# Nanobody design against a bacterial WYL domain-containing protein

Target, a bacterial WYL domain-containing protein: MANHYEIFISAIHGMKQVKITFDSKEKGIIERICIPFDFGQSRRYKDGLDRFHFYDLDSPDGKHNLSILPEQLHGLEIIEIPFEPKDYVNWTPNWIVVRDWGLYS

Starting nanobody (VHH): QVQLVESGGALVQPGGSLRLSCAASGFTFSDYSMRWYRQAPGKEREWVAYISRSGLYTSYEDSVKGRFTISRDDARNTVYLQMNSLKPEDTAVYYCAKSGFYGDPDGGISWGQGTQVTVSS

Predicted complex (target, then binder):
């Protein structure tokens, strides 16, 4: 868990894609290739718990926003494929995790 | 209104230790992650440390890793920064800050007024 968090932060700072393995409530253990976005709580969830937030490149239904509780995350691996924030961030962000993404910080 | 009040800044010798406190009011403290920043004379304010709302996840700027520890006490609405092995380059005004939520348009970071830390022989 602490190891996953440190890898996640490294991927954000390095602007690298990640492969995650997680326990989907609906589908069991699955893998996704993602853009790492942020870590923290979201008003979308009433439990107030911290989650990893991703842009899911592999989304089967086109809904790219993927938010995972730490206990759901079974694996997180940096893929040495860079991404450009401009391709995925089309708003003025207010990130919890500090990063230098230029105009998209 | 959100109020963040830092305290504990002092003049200390290199190698010394100091514990900063930040008392929070005007919001439900346990709902928010918290940060420490610092600003040295003539420099931009830089991020130092982060702690999640649960307290389980922390991260640090590289130059302070292993020397500084962020913690929180939700019963006292207070976030702390324990600073060990202080160096002259740690001299700065230290600010605590309240983070927002992921995807929340709540605007920018709420800041305290800061507390001065001076590390000098």
């Amino acid at each position: 868990m602490a190891n996953h968090y440190e890898i996640f932060i490294s991927a954000i700072h390095g602007m690298k894609q990640v492969k995650i393995t997680f326990d989907s409530k609906e589908k069991g253990i699955i893998e996704r290739i993602c853009i790492p976005f942020d870590f923290g709580q979201s008003r979308r969830y009433k439990d107030g718990l911290d989650r990893f937030h991703f842009y899911d490149l592999d989304s089967p239904d086109g809904k790219h926003n993927l938010s995972i509780l730490p206990e759901q995350l079974h694996g997180l691996e940096i893929i040495e494929i860079p991404f450009e924030p401009k391709d995925y961030v089309n708003w003025t962000p207010n990130w919890i995790v500090v990063r230098d993404w230029g105009l998209y910080s | 209104q959100v109020q963040l009040v830092e305290s504990g800044g002092a003049l200390v010798q290199p190698g010394g230790s100091l514990r900063l406190s930040c008392a929070a009011s005007g919001f439900t403290f346990s709902d928010y992650s918290m940060r420490w920043y610092r600003q040295a004379p003539g420099k931009e304010r830089e991020w130092v440390a982060y702690i999640s709302r649960s307290g389980l996840y922390t991260s640090y700027e590289d130059s302070v890793k292993g020397r500084f520890t962020i913690s929180r006490d939700d019963a006292r609405n207070t976030v702390y920064l324990q600073m060990n092995s202080l160096k002259p380059e740690d001299t700065a005004v230290y600010y605590c800050a309240k983070s927002g939520f992921y995807g929340d348009p709540d605007g920018g970071i709420s800041w305290g007024q800061g507390t001065q830390v001076t590390v000098s022989s």

The site centres on the target's Phe37–Phe39 strand and the following loop, which includes Gln41, Ser42, Arg43 and Asp50. It also takes in a helix bearing Tyr5, Glu6 and Ile9, and a loop bearing Asn94, Ile96, Val98 and Asp100. None of these nanobodies has been made or assayed; all structures and binding effects are computed.

Step 1. Tyr102→Leu, in the binder's CDR3, is predicted to impair binding. Neither the starting nanobody nor this variant has a reliable placement on the target, so contacts cannot explain the cost of trading an aromatic ring for a branched chain. The starting design remains the parent sequence, the best so far and the base for the next mutation.

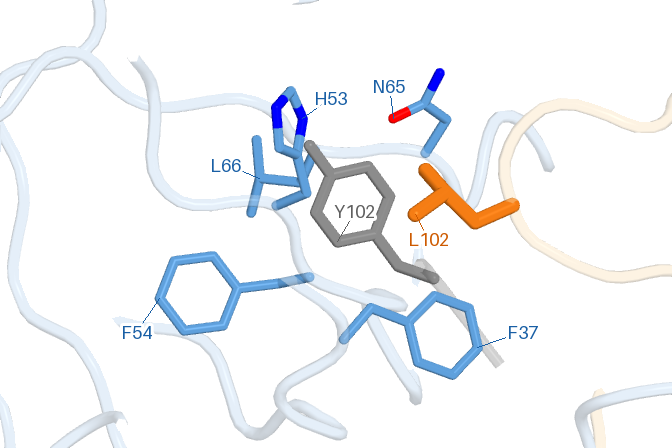
Tyr102→Leu near target Phe37, His53 and Asn65, with the earlier binder overlaid on the new pose; the old side chain is gray, the new one orange and target residues blue. In every panel, a dashed line is a polar contact in that particular model; some don't hold up in repeat predictions, and the text doesn't count them.

Step 2. With Gly100→Phe in CDR3, predicted affinity falls. A bulky ring in place of glycine may restrict the shapes open to the loop, but the binding mode is uncertain both before and after. The mutation is dropped.

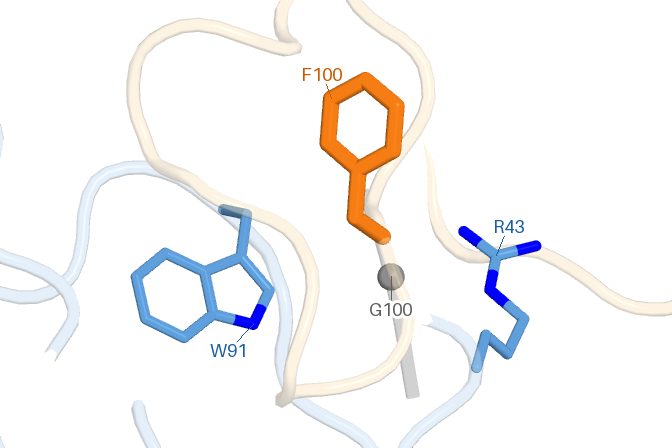
Gly100→Phe beside target Arg43 and Trp91, with the earlier binder overlaid on the new pose.

Step 3. Asp31→Phe/Tyr57→Ile, in CDR1 and CDR2, is expected to reduce affinity. Both positions become more hydrophobic, and the nanobody still finds no well-defined placement. The two effects cannot be separated, and neither mutation is kept.

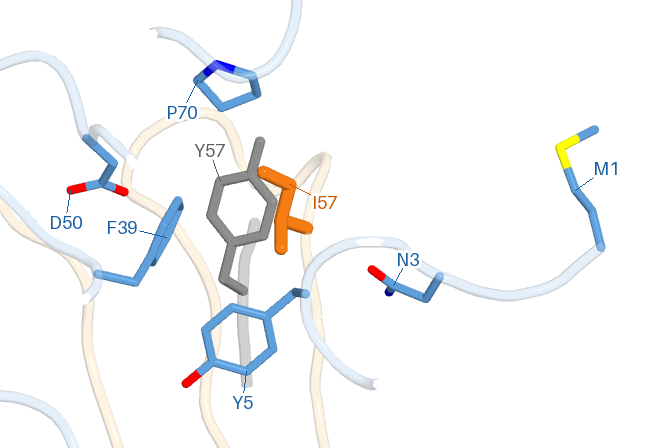
Tyr57→Ile with target residues including Tyr5, Phe39 and Asp50.

Step 4. Ser59→Tyr, in CDR2, is predicted to improve binding. The complex now has a well-defined pose, in which the new tyrosine lies against target Tyr5 and Phe39. Its ring probably covers an aromatic patch that serine is too short to reach. This variant becomes the parent sequence.

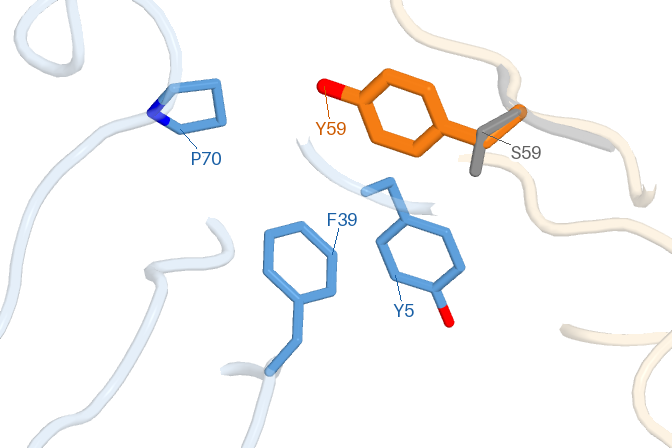
Ser59→Tyr near target Tyr5, Phe39 and Pro70, with the earlier binder overlaid on the new pose.

Step 5. For Arg35→Gly/Tyr50→Leu, in CDR1 and CDR2, the predicted effect is strongly negative. In the parent sequence, Arg35 hydrogen-bonds to the backbone of target Phe39, while Tyr50 rests against target Phe39 and Asp50 and hydrogen-bonds to the latter. Neither new side chain can form such bonds, and the variant has no dependable pose. This step alone cannot say which loss matters more, and both mutations are discarded.

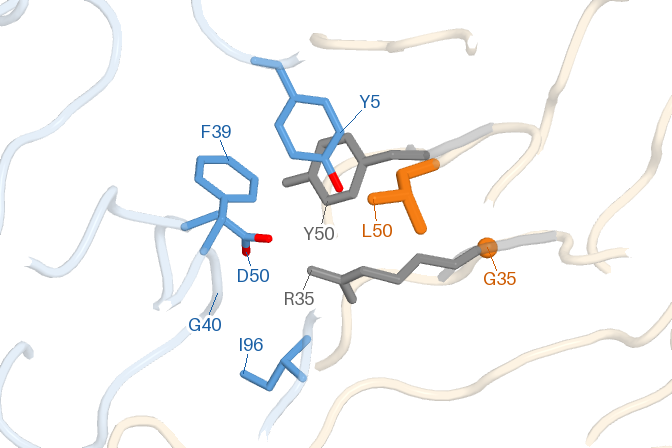
Arg35→Gly/Tyr50→Leu overlaid on the parent's pose, near target Tyr5, Phe39 and Asp50.

Step 6. Tyr102→Met makes predicted affinity fall sharply. The binder's tyrosine sits against target Asp38 and His53, and its backbone hydrogen-bonds to that of target Gln41. With methionine, the placement becomes uncertain. Methionine has the same backbone groups, which suggests that the flat, rigid ring helps hold this part of CDR3 in position. Tyr102 stays.

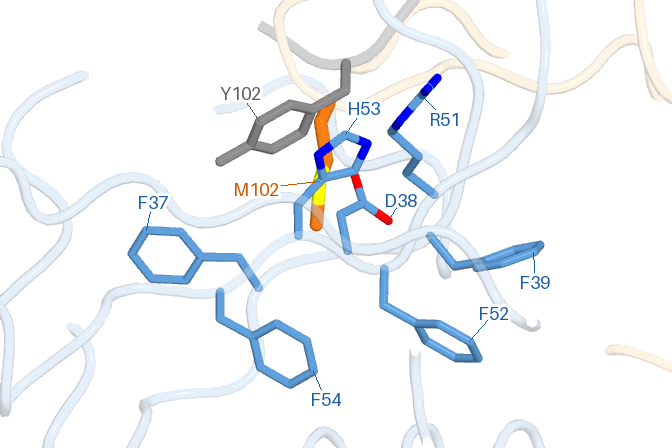
Tyr102→Met overlaid on the parent's pose, near target Phe37, Asp38 and His53.

Step 7. Asp31→Glu/Ser99→Arg, in CDR1 and CDR3, is expected to reduce affinity greatly. Beforehand, the backbone of binder Asp31 hydrogen-bonds to target Gln41 and binder Ser99 nestles against target Ile96; afterwards, no reliable pose emerges. A long, charged arginine may fit poorly beside that hydrophobic residue, though the glutamate could also contribute. The parent sequence is unchanged.

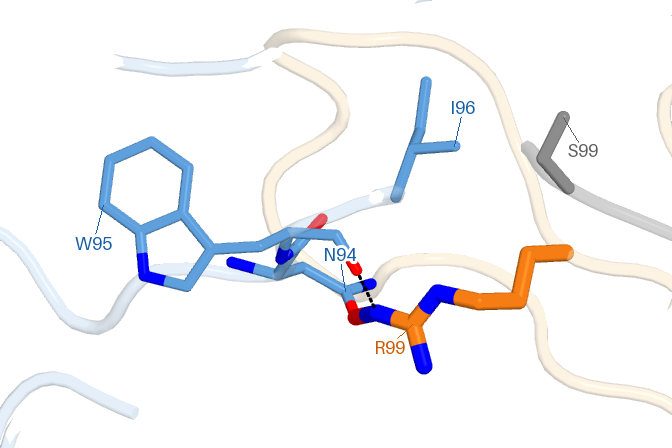
Ser99→Arg with target Asn94, Trp95 and Ile96.

Step 8. Ser33→Tyr, in CDR1, is predicted to impair binding. The serine hydrogen-bonds to target Asp50 and, through its backbone, to target Gln41, whereas the variant cannot be placed with confidence. Tyrosine also has a hydroxyl but holds it much farther out, probably too far for the same bond. Serine is retained.

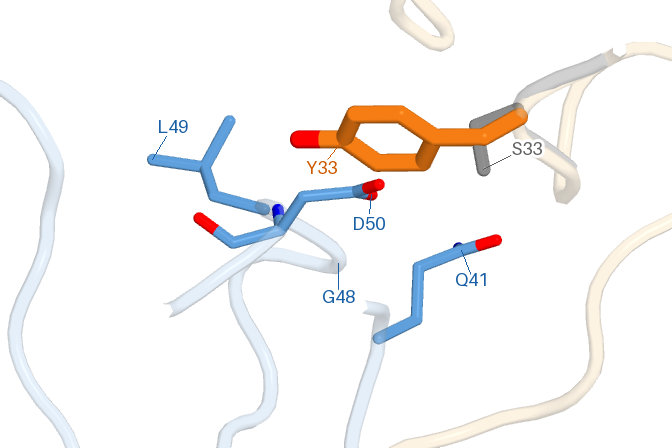
Ser33→Tyr overlaid on the parent's pose, near target Gln41, Gly48 and Asp50.

Step 9. With Phe101→Gly/Tyr102→Phe in CDR3, predicted affinity falls steeply. Binder Phe101 lies along target Gln41, Ser42 and Arg43, while binder Tyr102 meets target Asp38 and His53. The pair strips away the first side chain and the hydroxyl of the second, leaving the binding mode unresolved. Either loss could be responsible, and neither mutation is carried forward.

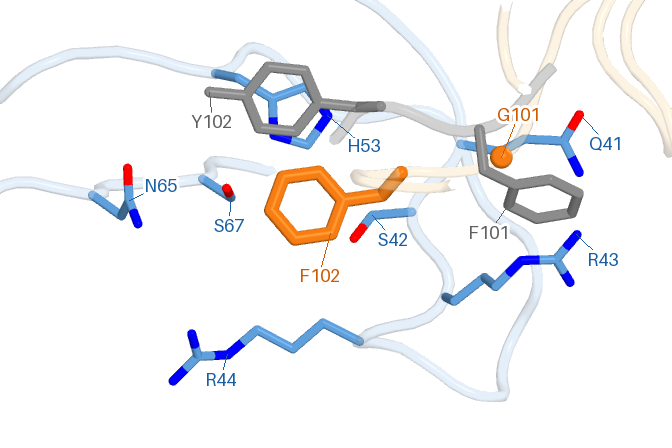
Phe101→Gly/Tyr102→Phe overlaid on the parent's pose, near target Gln41, Ser42, Arg43 and His53.

Step 10. The predicted effect of Tyr59→Val is negative. The pose in which binder Tyr59 meets target Tyr5 and Phe39 gives way to an uncertain one. Valine is hydrophobic but short, so this patch seems to need the reach or flat face of a ring as well. Tyr59 remains.

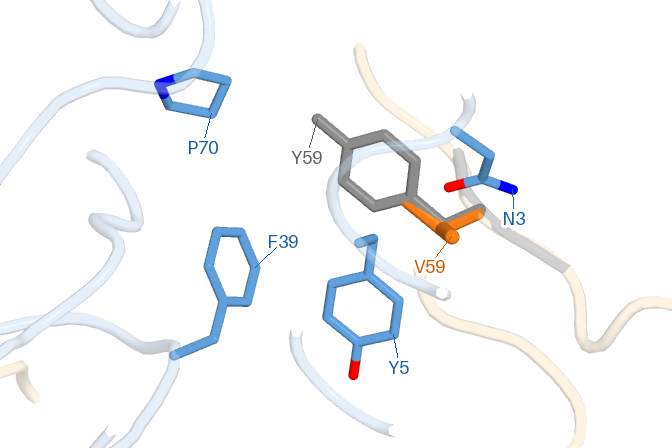
Tyr59→Val overlaid on the parent's pose, near target Tyr5, Phe39 and Pro70.

Step 11. Phe101→Gly alone is predicted to impair binding severely. Glycine has no side chain to lay along target Gln41, Ser42 and Arg43, and may also loosen CDR3; the variant has no settled placement and is discarded. This mutation could account for the large drop in step 9, so the worth of the binder's Tyr102 hydroxyl remains unknown.

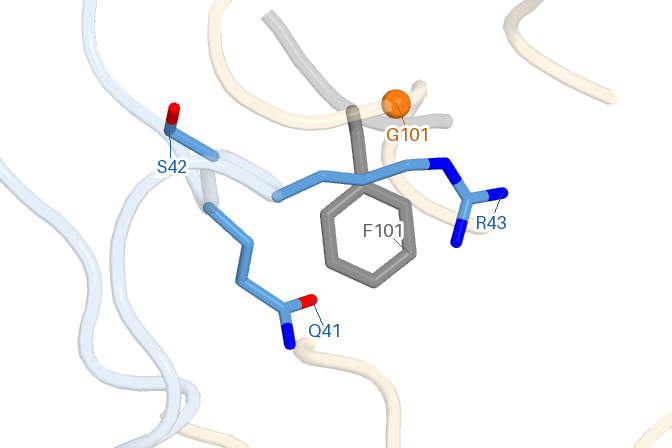
Phe101→Gly overlaid on the parent's pose, beside target Gln41, Ser42 and Arg43.

Step 12. Tyr59→Ile/Asp104→Trp, in CDR2 and CDR3, is expected to reduce affinity by a wide margin. It removes both the ring that meets target Tyr5 and Phe39 and the aspartate that lies against target Arg43 and forms a salt bridge with it. No trustworthy pose remains. The loss cannot be assigned to either mutation alone, and the parent sequence stands.

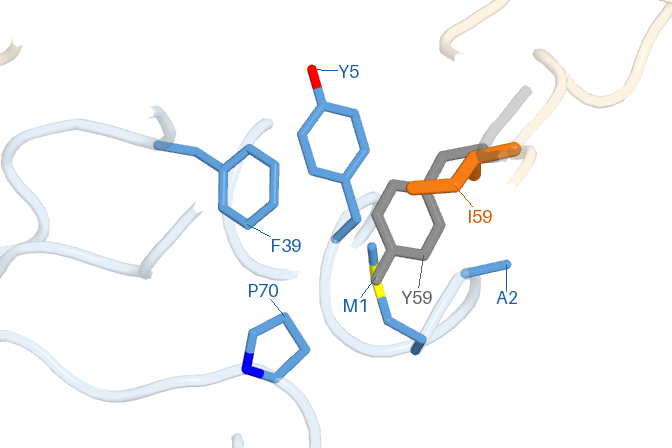
Tyr59→Ile with target residues including Tyr5, Phe39 and Pro70.

Step 13. For Phe101→Met/Gly108→Glu, both in CDR3, predicted affinity falls. Methionine still contacts target Gln41 and Arg43 but no longer Ser42, and binder position 108 only grazes target Asn94 with either residue. Binder Glu44 also moves away from the like-charged target Asp100, which should if anything help. Poorer coverage of the target loop may explain the result, as may the loss of a flexible glycine. The pair is dropped.

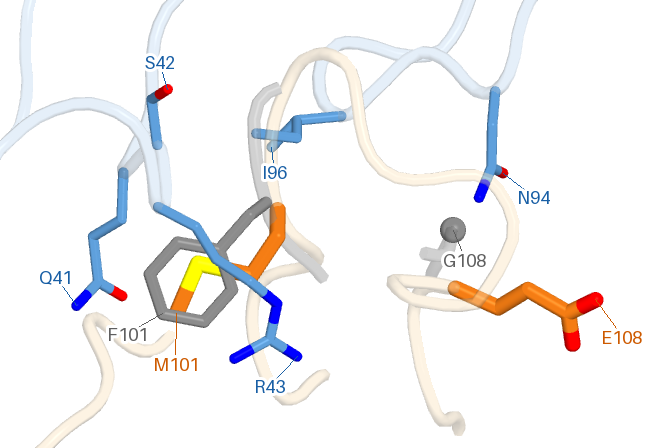
Phe101→Met/Gly108→Glu with target Gln41, Ser42, Arg43, Asn94 and Ile96.

Step 14. Tyr59→Trp is predicted to impair binding. Where tyrosine fits against target Tyr5 and Phe39, tryptophan leaves the placement in doubt, so being aromatic appears insufficient. With serine and valine also faring worse, the likely preference is for tyrosine's particular size and shape, and perhaps its hydroxyl. The parent sequence keeps Tyr59.

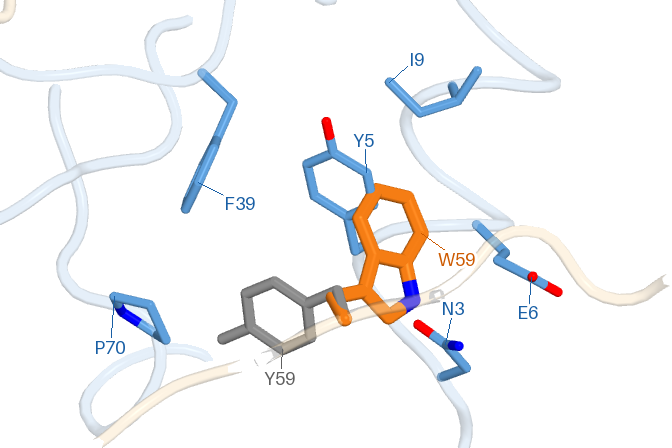
Tyr59→Trp overlaid on the parent's pose, near target Tyr5, Ile9 and Phe39.

Step 15. With Arg35→Ile, predicted affinity rises sharply. The arginine's hydrogen bond to the backbone of target Phe39 is lost, and isoleucine makes no persistent contact with the target. Elsewhere, binder Trp47 gains packing against target Glu6, and binder Glu44 is no longer close to target Asp100. The benefit is probably indirect: a compact, uncharged side chain may let the surrounding surface seat better. The drop in step 5 thus more likely reflects losing Tyr50, or introducing glycine, than losing the arginine's bond. Ile35 joins the parent sequence.

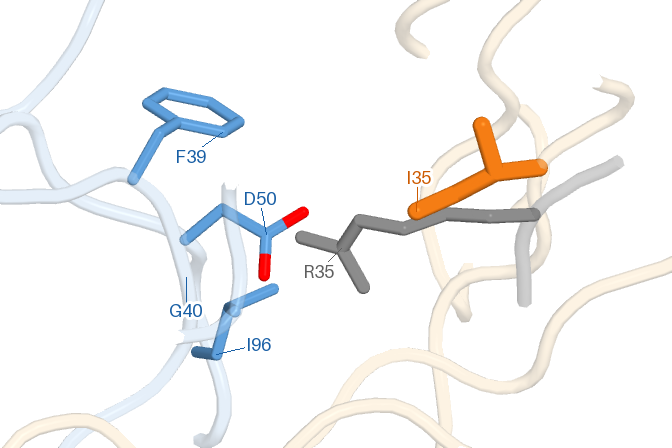
Arg35→Ile with target Phe39, Gly40, Asp50 and Ile96.

Step 16. Leu56→Asp/Phe101→Ile, in CDR2 and CDR3, is expected to enhance affinity. Binder position 56 has no lasting target contact before or after, while Ile101 covers target Gln41, Ser42 and Arg43 as phenylalanine does. Binder Tyr102 gains a backbone-to-backbone hydrogen bond with target Arg43. Against that, binder Asp104 loses its salt bridge to the same arginine, and binder Glu44 is again near target Asp100. The β-branched isoleucine may favor an extended backbone that pairs well with the target loop, but neither mutation is tried alone. Both are kept.

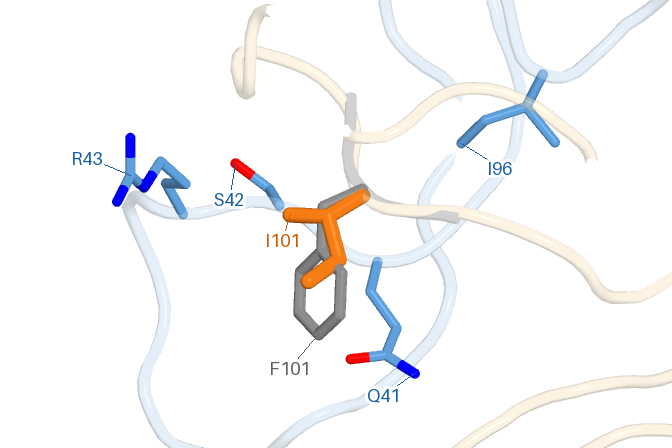
Phe101→Ile with target Gln41, Ser42, Arg43 and Ile96.

The best design overall carries Arg35→Ile/Leu56→Asp/Ser59→Tyr/Phe101→Ile. Its interface is modelled with confidence, and its predicted binding is far better than that of the starting nanobody.

Final sequence: QVQLVESGGALVQPGGSLRLSCAASGFTFSDYSMIWYRQAPGKEREWVAYISRSGDYTYYEDSVKGRFTISRDDARNTVYLQMNSLKPEDTAVYYCAKSGIYGDPDGGISWGQGTQVTVSS

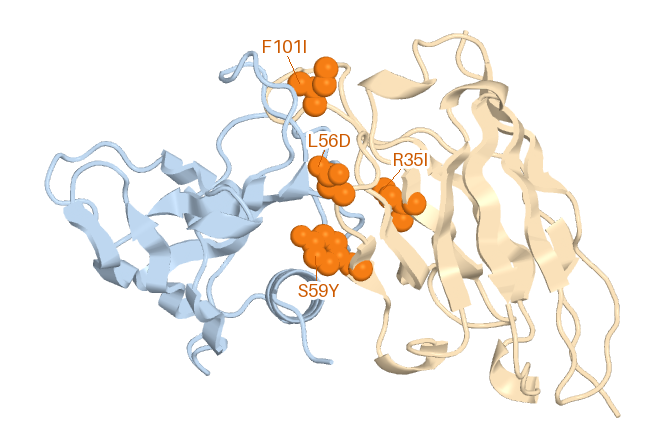
The whole final complex, with the target pale blue, the binder pale orange and the side chains that differ from the start as orange spheres.

The predictions favor a binder that covers target Tyr5 and Phe39 with tyrosines at positions 50 and 59, and offers target Asp50 hydrogen bonds from Tyr50 and a small, polar Ser33. In CDR3, they favor a hydrophobic side chain at 101 that spans target Gln41 to Arg43, such as isoleucine or phenylalanine. Next to it, binder Tyr102 sets its ring against target Phe37, Asp38 and His53 and pairs its backbone with target Gln41 and Arg43. At binder position 35, isoleucine is much preferred to arginine despite having no steady partner.

Hydrophobic contacts complete the modelled interface, although no step probes them: binder Trp47 lies on the target helix, Ile109 on target Ile96, and Tyr37 and Trp111 on target Val98. Like charges also remain close, with binder Glu44 near target Asp100 and binder Glu61 and Asp62 near target Glu6. Whether mutating them would help is untested.

The predictions argue against glycine at binder position 101, methionine or leucine at 102, a bulky tyrosine at 33, and serine, valine or tryptophan at 59. Leucine at 50, arginine at 99 and tryptophan at 104 also call for caution, though each appears only in a paired mutation.